# Mutating a nanobody against Cas2

The target is the bacterial CRISPR-associated endoribonuclease Cas2.

Target sequence: MARRRHLIAYDIADERRLRRVVKVMESYGERLQYSVFLCDMSPGGLARWRSEILDVIDLSVDSVVVIDVGSPGQEDLTVIGAPRTLPRSGAMIV

Starting nanobody, numbered sequentially rather than by an antibody scheme: QVQLVESGGGLVQPGGSLRLSCAASGSISSFELVGWYRQAPGEQRESVASMSRDGRTNYADSVKGRFTISRDNAKNTVALQMNSLKPEDTAVYYCHAASPGVGGLDSYWGQGTQVTVSS

Co-folded model of the target and the binder:
């Protein structure tokens, strides 16, 4: 299944929920900055991720933003300032 | 190294008010979460109030409407305004901050400040 790269940013108002969200995010992708991840997910992976996030966050208080940025490695990504570890481009494993 | 130092605790009568303050040695705006916990003798430490990086707040049910968390990024402080205090609010209050670390999320704690509510 083809994976799509997603830029995901979160803002969580409770320590227990935040810790759980971080654990989910680390299982699906790599951190770019505080509260920002890149996740390469198939449509099925995205659905599982969404279900896990919805089980954790408080919809009345917390916020999660998701942007599909296309095929892995095809995005125009520029890092300005201190170097960052970035996800590997393009690899697809089924 | 992150250091958090609480102030403003004390003895107060029921119905009174106190304002706690927490000074951080690092930039407080860089944490994903800041907040206040409390611990009464013989009890587990419990979350009282917390604030996300974007300023979203969460409160324990027992303090909603009476306590207000605020943050001053310019002064690098987090405050807890405590109104309508009850004997049940008696505890050591701890400033808390969280940021990414090895294995997920690292927590940082102050030394605590005693709040005593008694007639």
């Amino acid at each position: 299944m083809a994976r799509r790269r997603h830029l995901i940013a979160y803002d969580i108002a409770d320590e227990r929920r935040l810790r759980r969200v971080v654990k989910v995010m680390e299982s699906y992708g790599e951190r770019l900055q505080y509260s920002v991840f890149l996740c390469d997910m198939s449509p099925g992976g995205l659905a599982r991720w969404r279900s896990e996030i919805l089980d954790v966050i408080d919809l009345s208080v917390d916020s999660v933003v998701v942007i599909d940025v296309g095929s892995p490695g095809q995005e125009d990504l520029t890092v300005i300032g201190a170097p960052r570890t970035l996800p590997r481009s393009g690899a697809m494993i089924v | 190294q992150v250091q958090l130092v609480e102030s403003g605790g004390g003895l107060v009568q029921p119905g009174g008010s106190l304002r706690l303050s927490c000074a951080a040695s690092g930039s407080i705006s860089s944490f994903e979460l800041v907040g206040w916990y409390r611990q009464a003798p013989g009890e587990q430490r419990e979350s009282v109030a917390s604030m996300s990086r974007d300023g979203r707040t969460n409160y324990a049910d027992s303090v909603k409407g009476r306590f207000t968390i605020s943050r001053d990024n310019a002064k690098n402080t987090v405050a807890l305004q405590m109104n309508s205090l009850k004997p049940e609010d008696t505890a050591v209050y701890y400033c808390h901050a969280a940021s990414p670390g090895v294995g997920g999320l690292d927590s940082y704690w102050g030394q605590g400040t005693q709040v005593t509510v008694s007639s």

All structures and binding effects here are predicted by computer, and none is measured.

## S52Y and G104V

What happens when the binder's S52 in CDR2 becomes tyrosine and G104 in CDR3 becomes valine? The variant underperforms badly in silico and cannot be placed reliably. S52 hydrogen-bonds to target D11 and sits against A13, where a ring may not fit, although either mutation could be responsible.

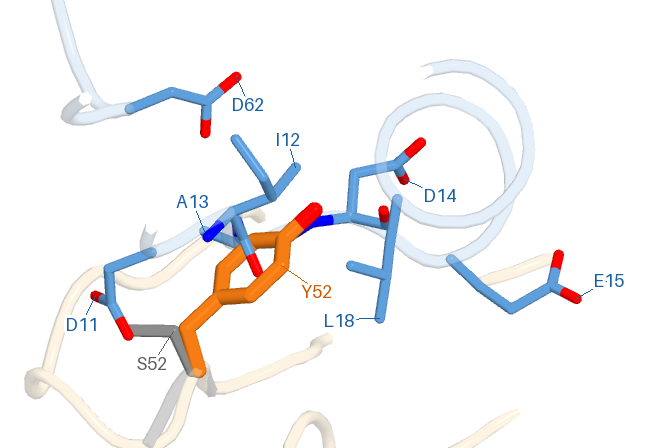
S52Y overlaid on the parent's pose near target D11 and A13, with the old side chain gray, the new one orange and target residues blue. In every panel, a dashed line is a polar contact in that particular model; the text goes by what most predictions agree on, which may be fewer bonds.

## P100V

Can valine replace the proline in CDR3? This variant falls far short of the parent sequence in silico. P100 rests against target R31 and Y34, and with valine no dependable pose emerges. In this background, the loop may need proline's rigidity.

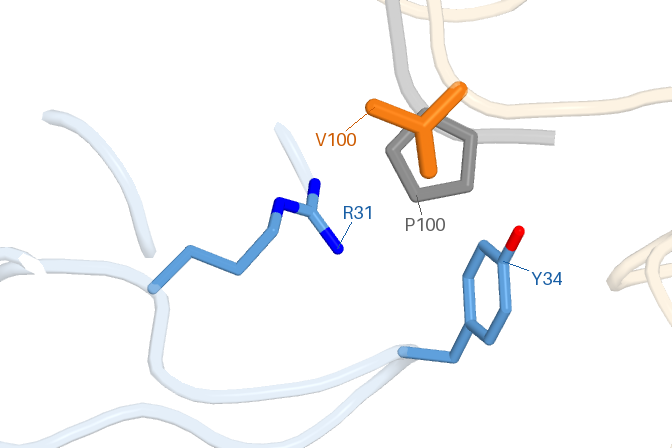
P100V beside target R31 and Y34.

## G104D

How does aspartate fare at binder position 104? It underperforms in silico. Glycine only grazes target V22, E26 and R31, whereas aspartate forms a salt bridge with R19. However, binder R53 loses its hydrogen bond to the backbone of target Y34, and giving up glycine's flexibility may also carry a cost.

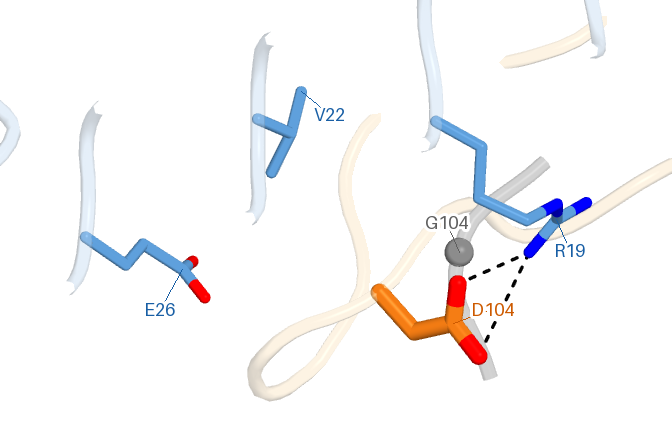
G104D with target R19, V22 and E26.

## L105D

What if aspartate replaces the neighbouring L105 instead? The variant outperforms the parent sequence in silico and takes its place. Leucine lies against target L18 and R19, bonding to R19 through its backbone, while aspartate meets that helix arginine with a salt bridge. Binder Y37 and H96 also gain hydrogen bonds to target E15. Since G104D reaches R19 too, the placement of the charge seems to matter.

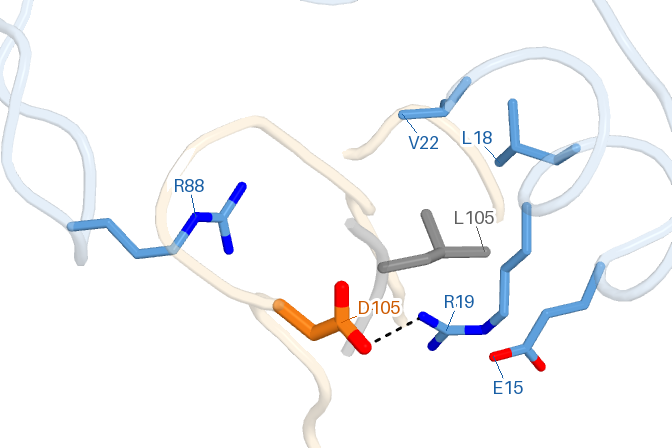
L105D with target E15, L18 and R19.

## P100V and V102S

With D105 present, what comes of pairing P100V with V102S? The pair outperforms in silico, and both mutations are carried forward. Binder P100 now faces target L18 and R19, and valine extends that contact to V22 while keeping a backbone hydrogen bond to R31. A branched hydrocarbon plausibly suits this greasy helix patch. Binder S102 sits more loosely by target E26 than V102 does. This variant alone cannot divide the credit.

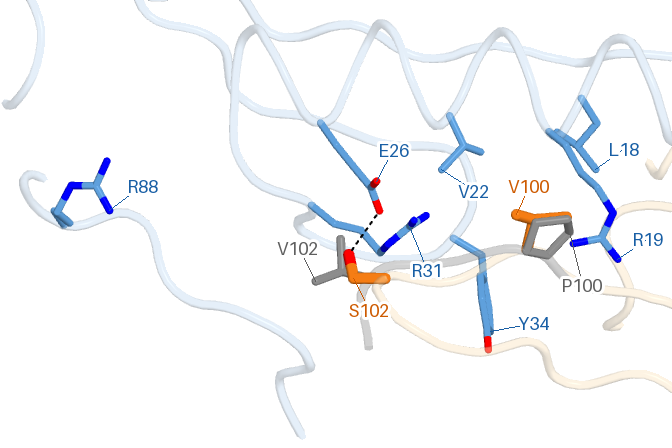
P100V and V102S with target L18, R19, V22, E26 and R31.

## E32V

Does valine suit the binder's position 32, in CDR1? E32V underperforms by a wide margin in silico. Glutamate touches target L18 and Y34 and hydrogen-bonds to both the side chain and backbone of S35. Valine's side chain cannot make such bonds, which may explain why the model finds no convincing arrangement.

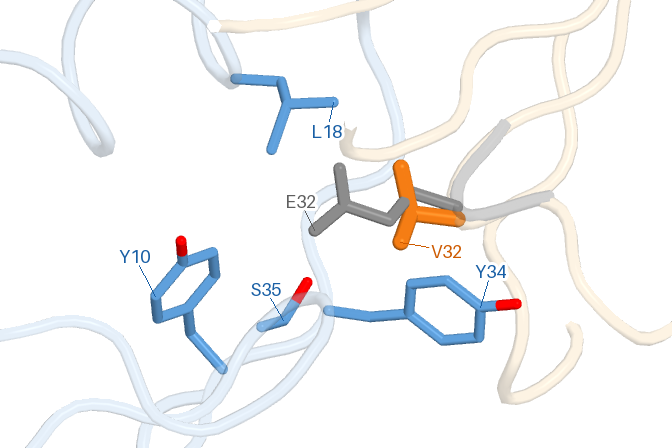
E32V with target L18, Y34 and S35.

## S50H and A98S

What do S50H in CDR2 and A98S in CDR3 do together? In silico they severely underperform, leaving the binder's placement uncertain. S50 hydrogen-bonds to the backbone of target A13, while A98 hardly reaches target E15. Histidine may be too bulky for serine's niche, but the mutations are not tested separately.

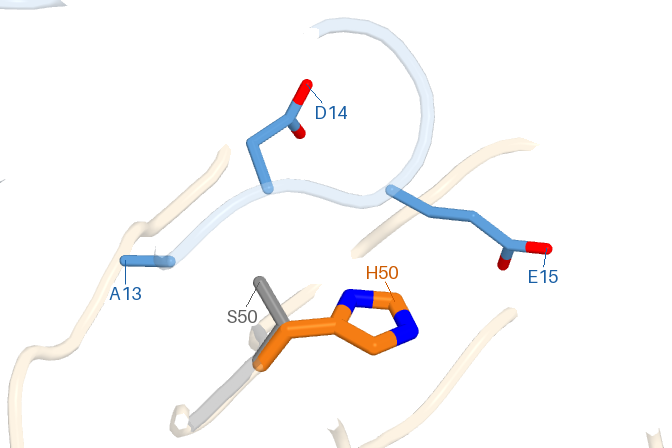
S50H overlaid on the parent's pose near target A13, D14 and E15.

## R56I and D105G

How does the binder respond to shedding charge through R56I and D105G? It greatly underperforms in silico, with no trustworthy pose. Binder R56 forms a salt bridge with target D11 and bonds to the V61 backbone, and binder D105 pairs with target R19. Neither new residue can make a salt bridge, a likely source of the loss.

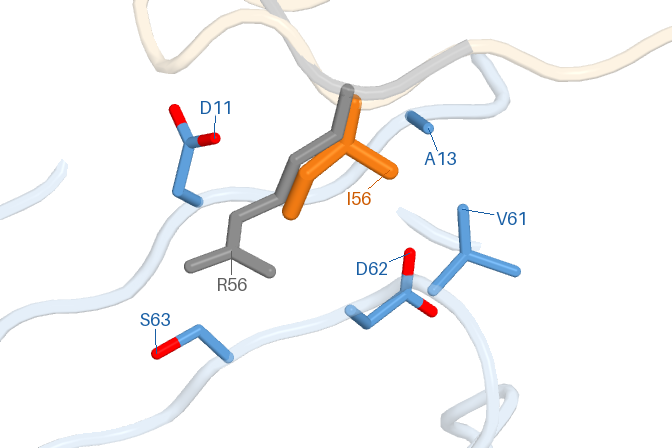
R56I overlaid on the parent's pose near target D11 and V61.

## A98L

Is leucine a better occupant than alanine at CDR3 position 98? A98L outperforms in silico and joins the parent sequence. The longer side chain settles against target E15, probably filling space beside the glutamate's carbon stem. Binder S52 regains contact with target A13 and binder R53 its backbone bond to target D11, though the bond between binder H96 and target E15 goes.

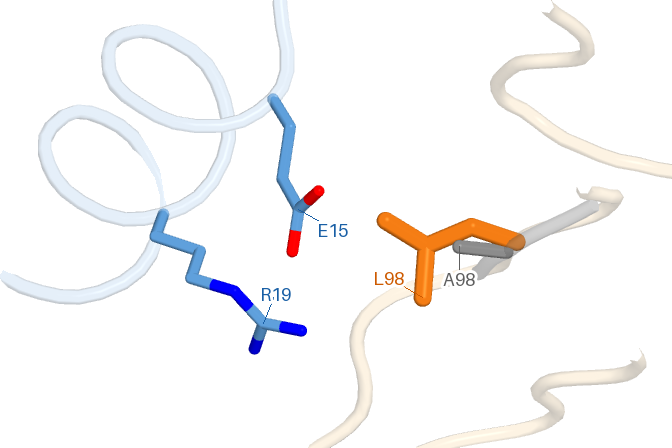
A98L with target E15 and R19.

## T57A and G101P

What follows from T57A in CDR2 combined with G101P in CDR3? The result is a large underperformance in silico. Position 57 remains at the fringe of target A13 and V61. Proline gains contact with target L18 and V22, but binder V100 loses touch with target R19. Stiffening the loop may be the trouble, though T57A cannot be ruled out.

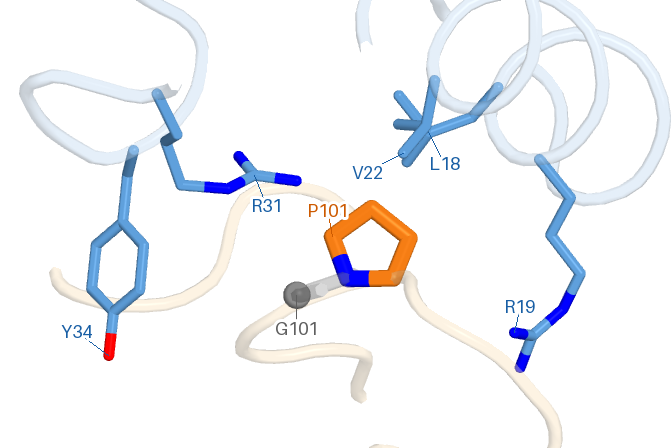
G101P with target L18, R19 and V22.

## S99E

Would glutamate help in place of the binder's S99? The variant underperforms in silico. Both residues lie against target Y34, and glutamate adds a salt bridge with target R84. These contacts do not explain the decline.

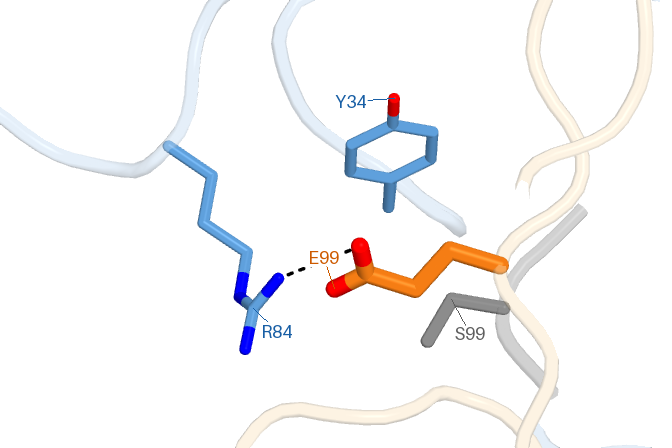
S99E with target Y34 and R84.

## D54I and R56A

What if CDR2 turns less polar through D54I and R56A? The variant runs about level in silico, so the parent sequence stays. Isoleucine removes a negative charge near target D11 and keeps the backbone bond to it. Alanine still touches target V61 but forfeits arginine's hydrogen bond there and its salt bridge with D11. A gain and a loss may cancel, or both may be small.

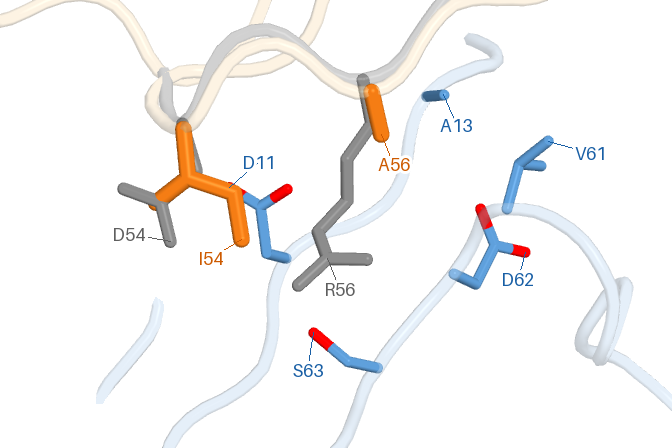
D54I and R56A with target D11 and V61.

## V100P

How does returning binder position 100 to proline work out? The reversal underperforms in silico. Proline keeps target L18 and V22 but loses R19, and the hydrogen bonds that binder S102 now makes to target E26 and R31 disappear. Valine is therefore favored here, unlike in the starting design, suggesting that its value depends on the surrounding loop.

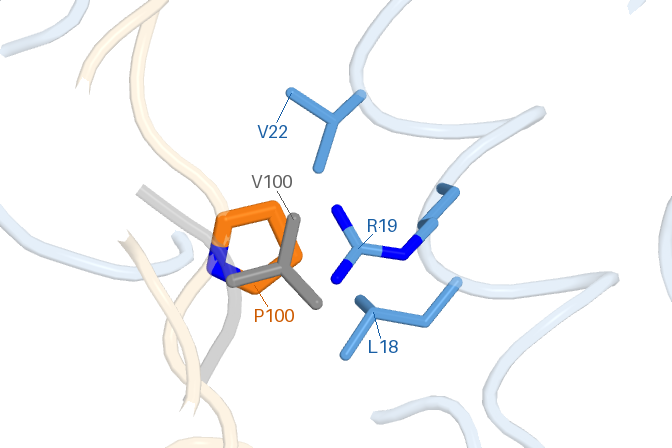
V100P with target L18, R19 and V22.

## L98W and G101E

What do the larger side chains of L98W and G101E bring to CDR3? Together they underperform heavily in silico. Tryptophan contacts target E15 as leucine does, and glutamate reaches target Y34 and forms a salt bridge with R84. Meanwhile, binder N58 and S102 lose hydrogen bonds to target R17 and R31, respectively. Bulk at either position may shift the interface.

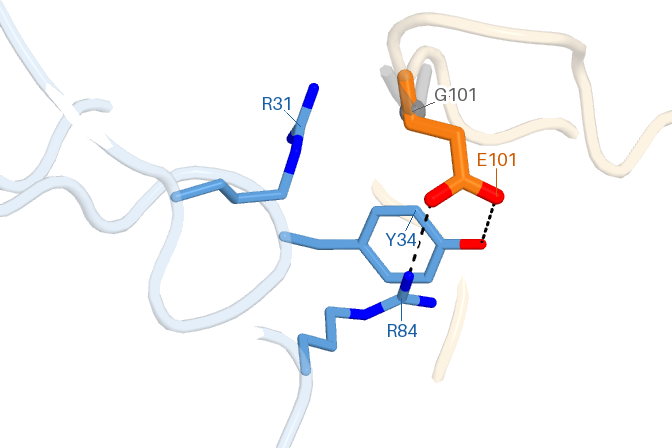
G101E with target R31, Y34 and R84.

## S99T and G101S

How about the modest CDR3 mutations S99T and G101S? This combination underperforms the parent sequence in silico. Threonine retains contact with target Y34, and the new serine stays peripheral. Binder S102 trades its bond to target R31 for a backbone bond to target E26. The contacts offer little explanation, though the loop may prefer a flexible glycine.

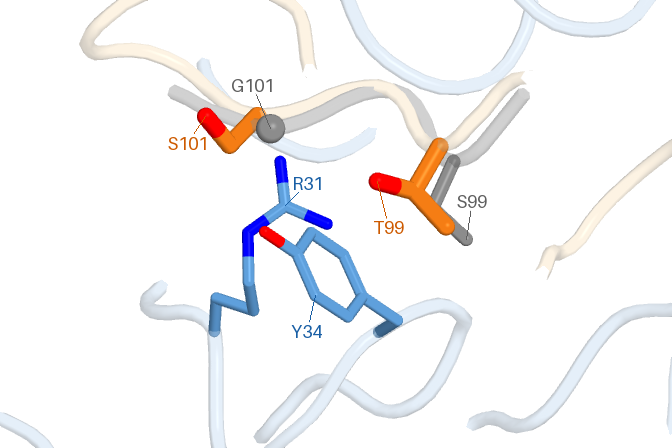
S99T and G101S with target R31 and Y34.

## D54L

Does replacing the binder's D54 with leucine, on its own, make a difference? The variant roughly ties in silico and is not kept. Leucine preserves the backbone bond to target D11 and leans against it, while binder R56 loses some contact with D11 and bonds to target S63. The like charges of the two aspartates apparently cost little.

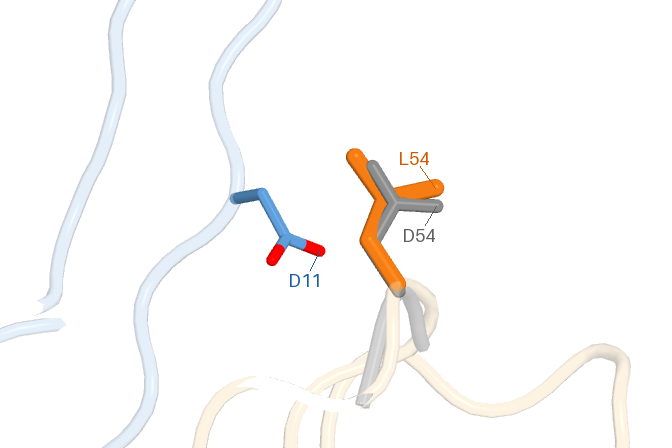
D54L beside target D11.

## E32Y

Can tyrosine stand in for the binder's E32? It underperforms drastically in silico, and no reliable complex emerges. Although tyrosine has a hydroxyl, its large, rigid ring probably cannot reproduce glutamate's hydrogen bonds to target S35.

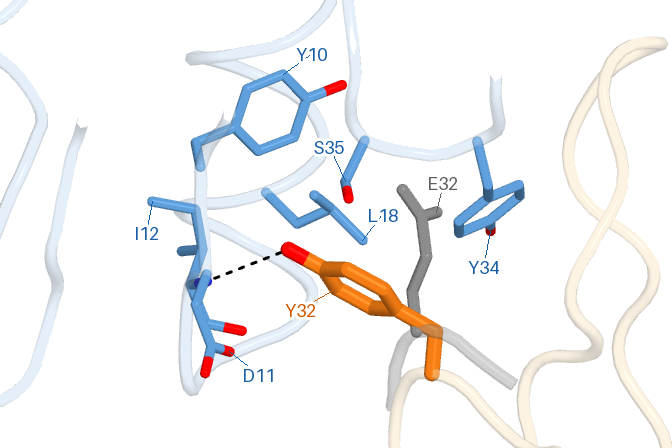
E32Y with target Y10, L18, Y34 and S35.

## E32L

And what of leucine at the same CDR1 position? E32L also underperforms steeply in silico. It keeps contact with target L18 and Y34 but loses the bonds to S35, and binder V100 comes away from target L18 and R19. Taken with valine and tyrosine, this suggests that nonpolar contact cannot replace glutamate's hydrogen bonding.

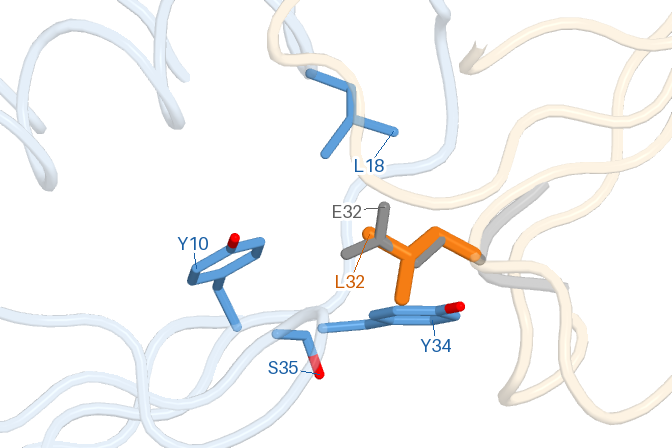
E32L with target L18, Y34 and S35.

## The resulting design

The best design carries A98L, P100V, V102S and L105D. It far outperforms the starting nanobody in silico, and its interface is predicted with confidence.

Final sequence: QVQLVESGGGLVQPGGSLRLSCAASGSISSFELVGWYRQAPGEQRESVASMSRDGRTNYADSVKGRFTISRDNAKNTVALQMNSLKPEDTAVYYCHALSVGSGGDDSYWGQGTQVTVSS

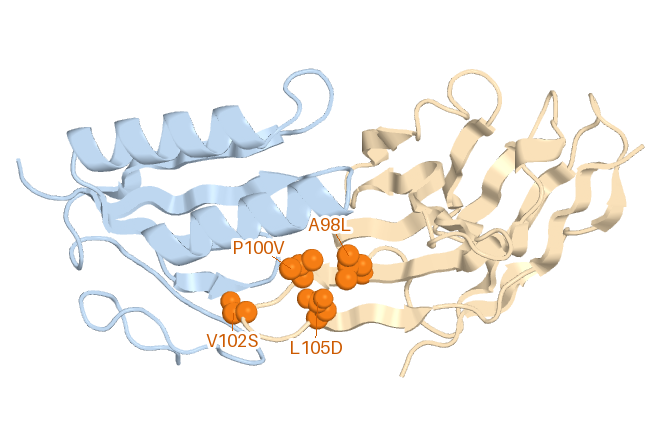
The final complex, with the target pale blue, the binder pale orange and side chains that differ from the start as orange spheres.

## What Cas2 wants from a binder

In CDR1, the predictions favor glutamate at position 32, hydrogen-bonded to target S35. In CDR2, they favor keeping small polar serines at 50 and 52 beside target A13 and D11, though that evidence comes from paired mutations. Position 54 tolerates hydrophobic residues, and R56 can become alanine, at least alongside D54I.

The predicted gains come from CDR3, where it meets the target helix running through E15, L18, R19 and V22. The favored binder residues are aspartate at 105 for a salt bridge, leucine at 98 for close contact, and valine at 100 for the hydrophobic patch, the last only in the remodelled loop containing S102 and D105.

The predictions argue against replacing binder E32 with nonpolar or aromatic residues, or crowding positions 50 and 52. They also favor leaving the glycines at 101 and 104, since every variant altering them underperforms, albeit mostly with a second mutation. A new salt bridge is not enough: acids at 99, 101 and 104 each find a target arginine, yet only the acid at 105 improves predicted binding.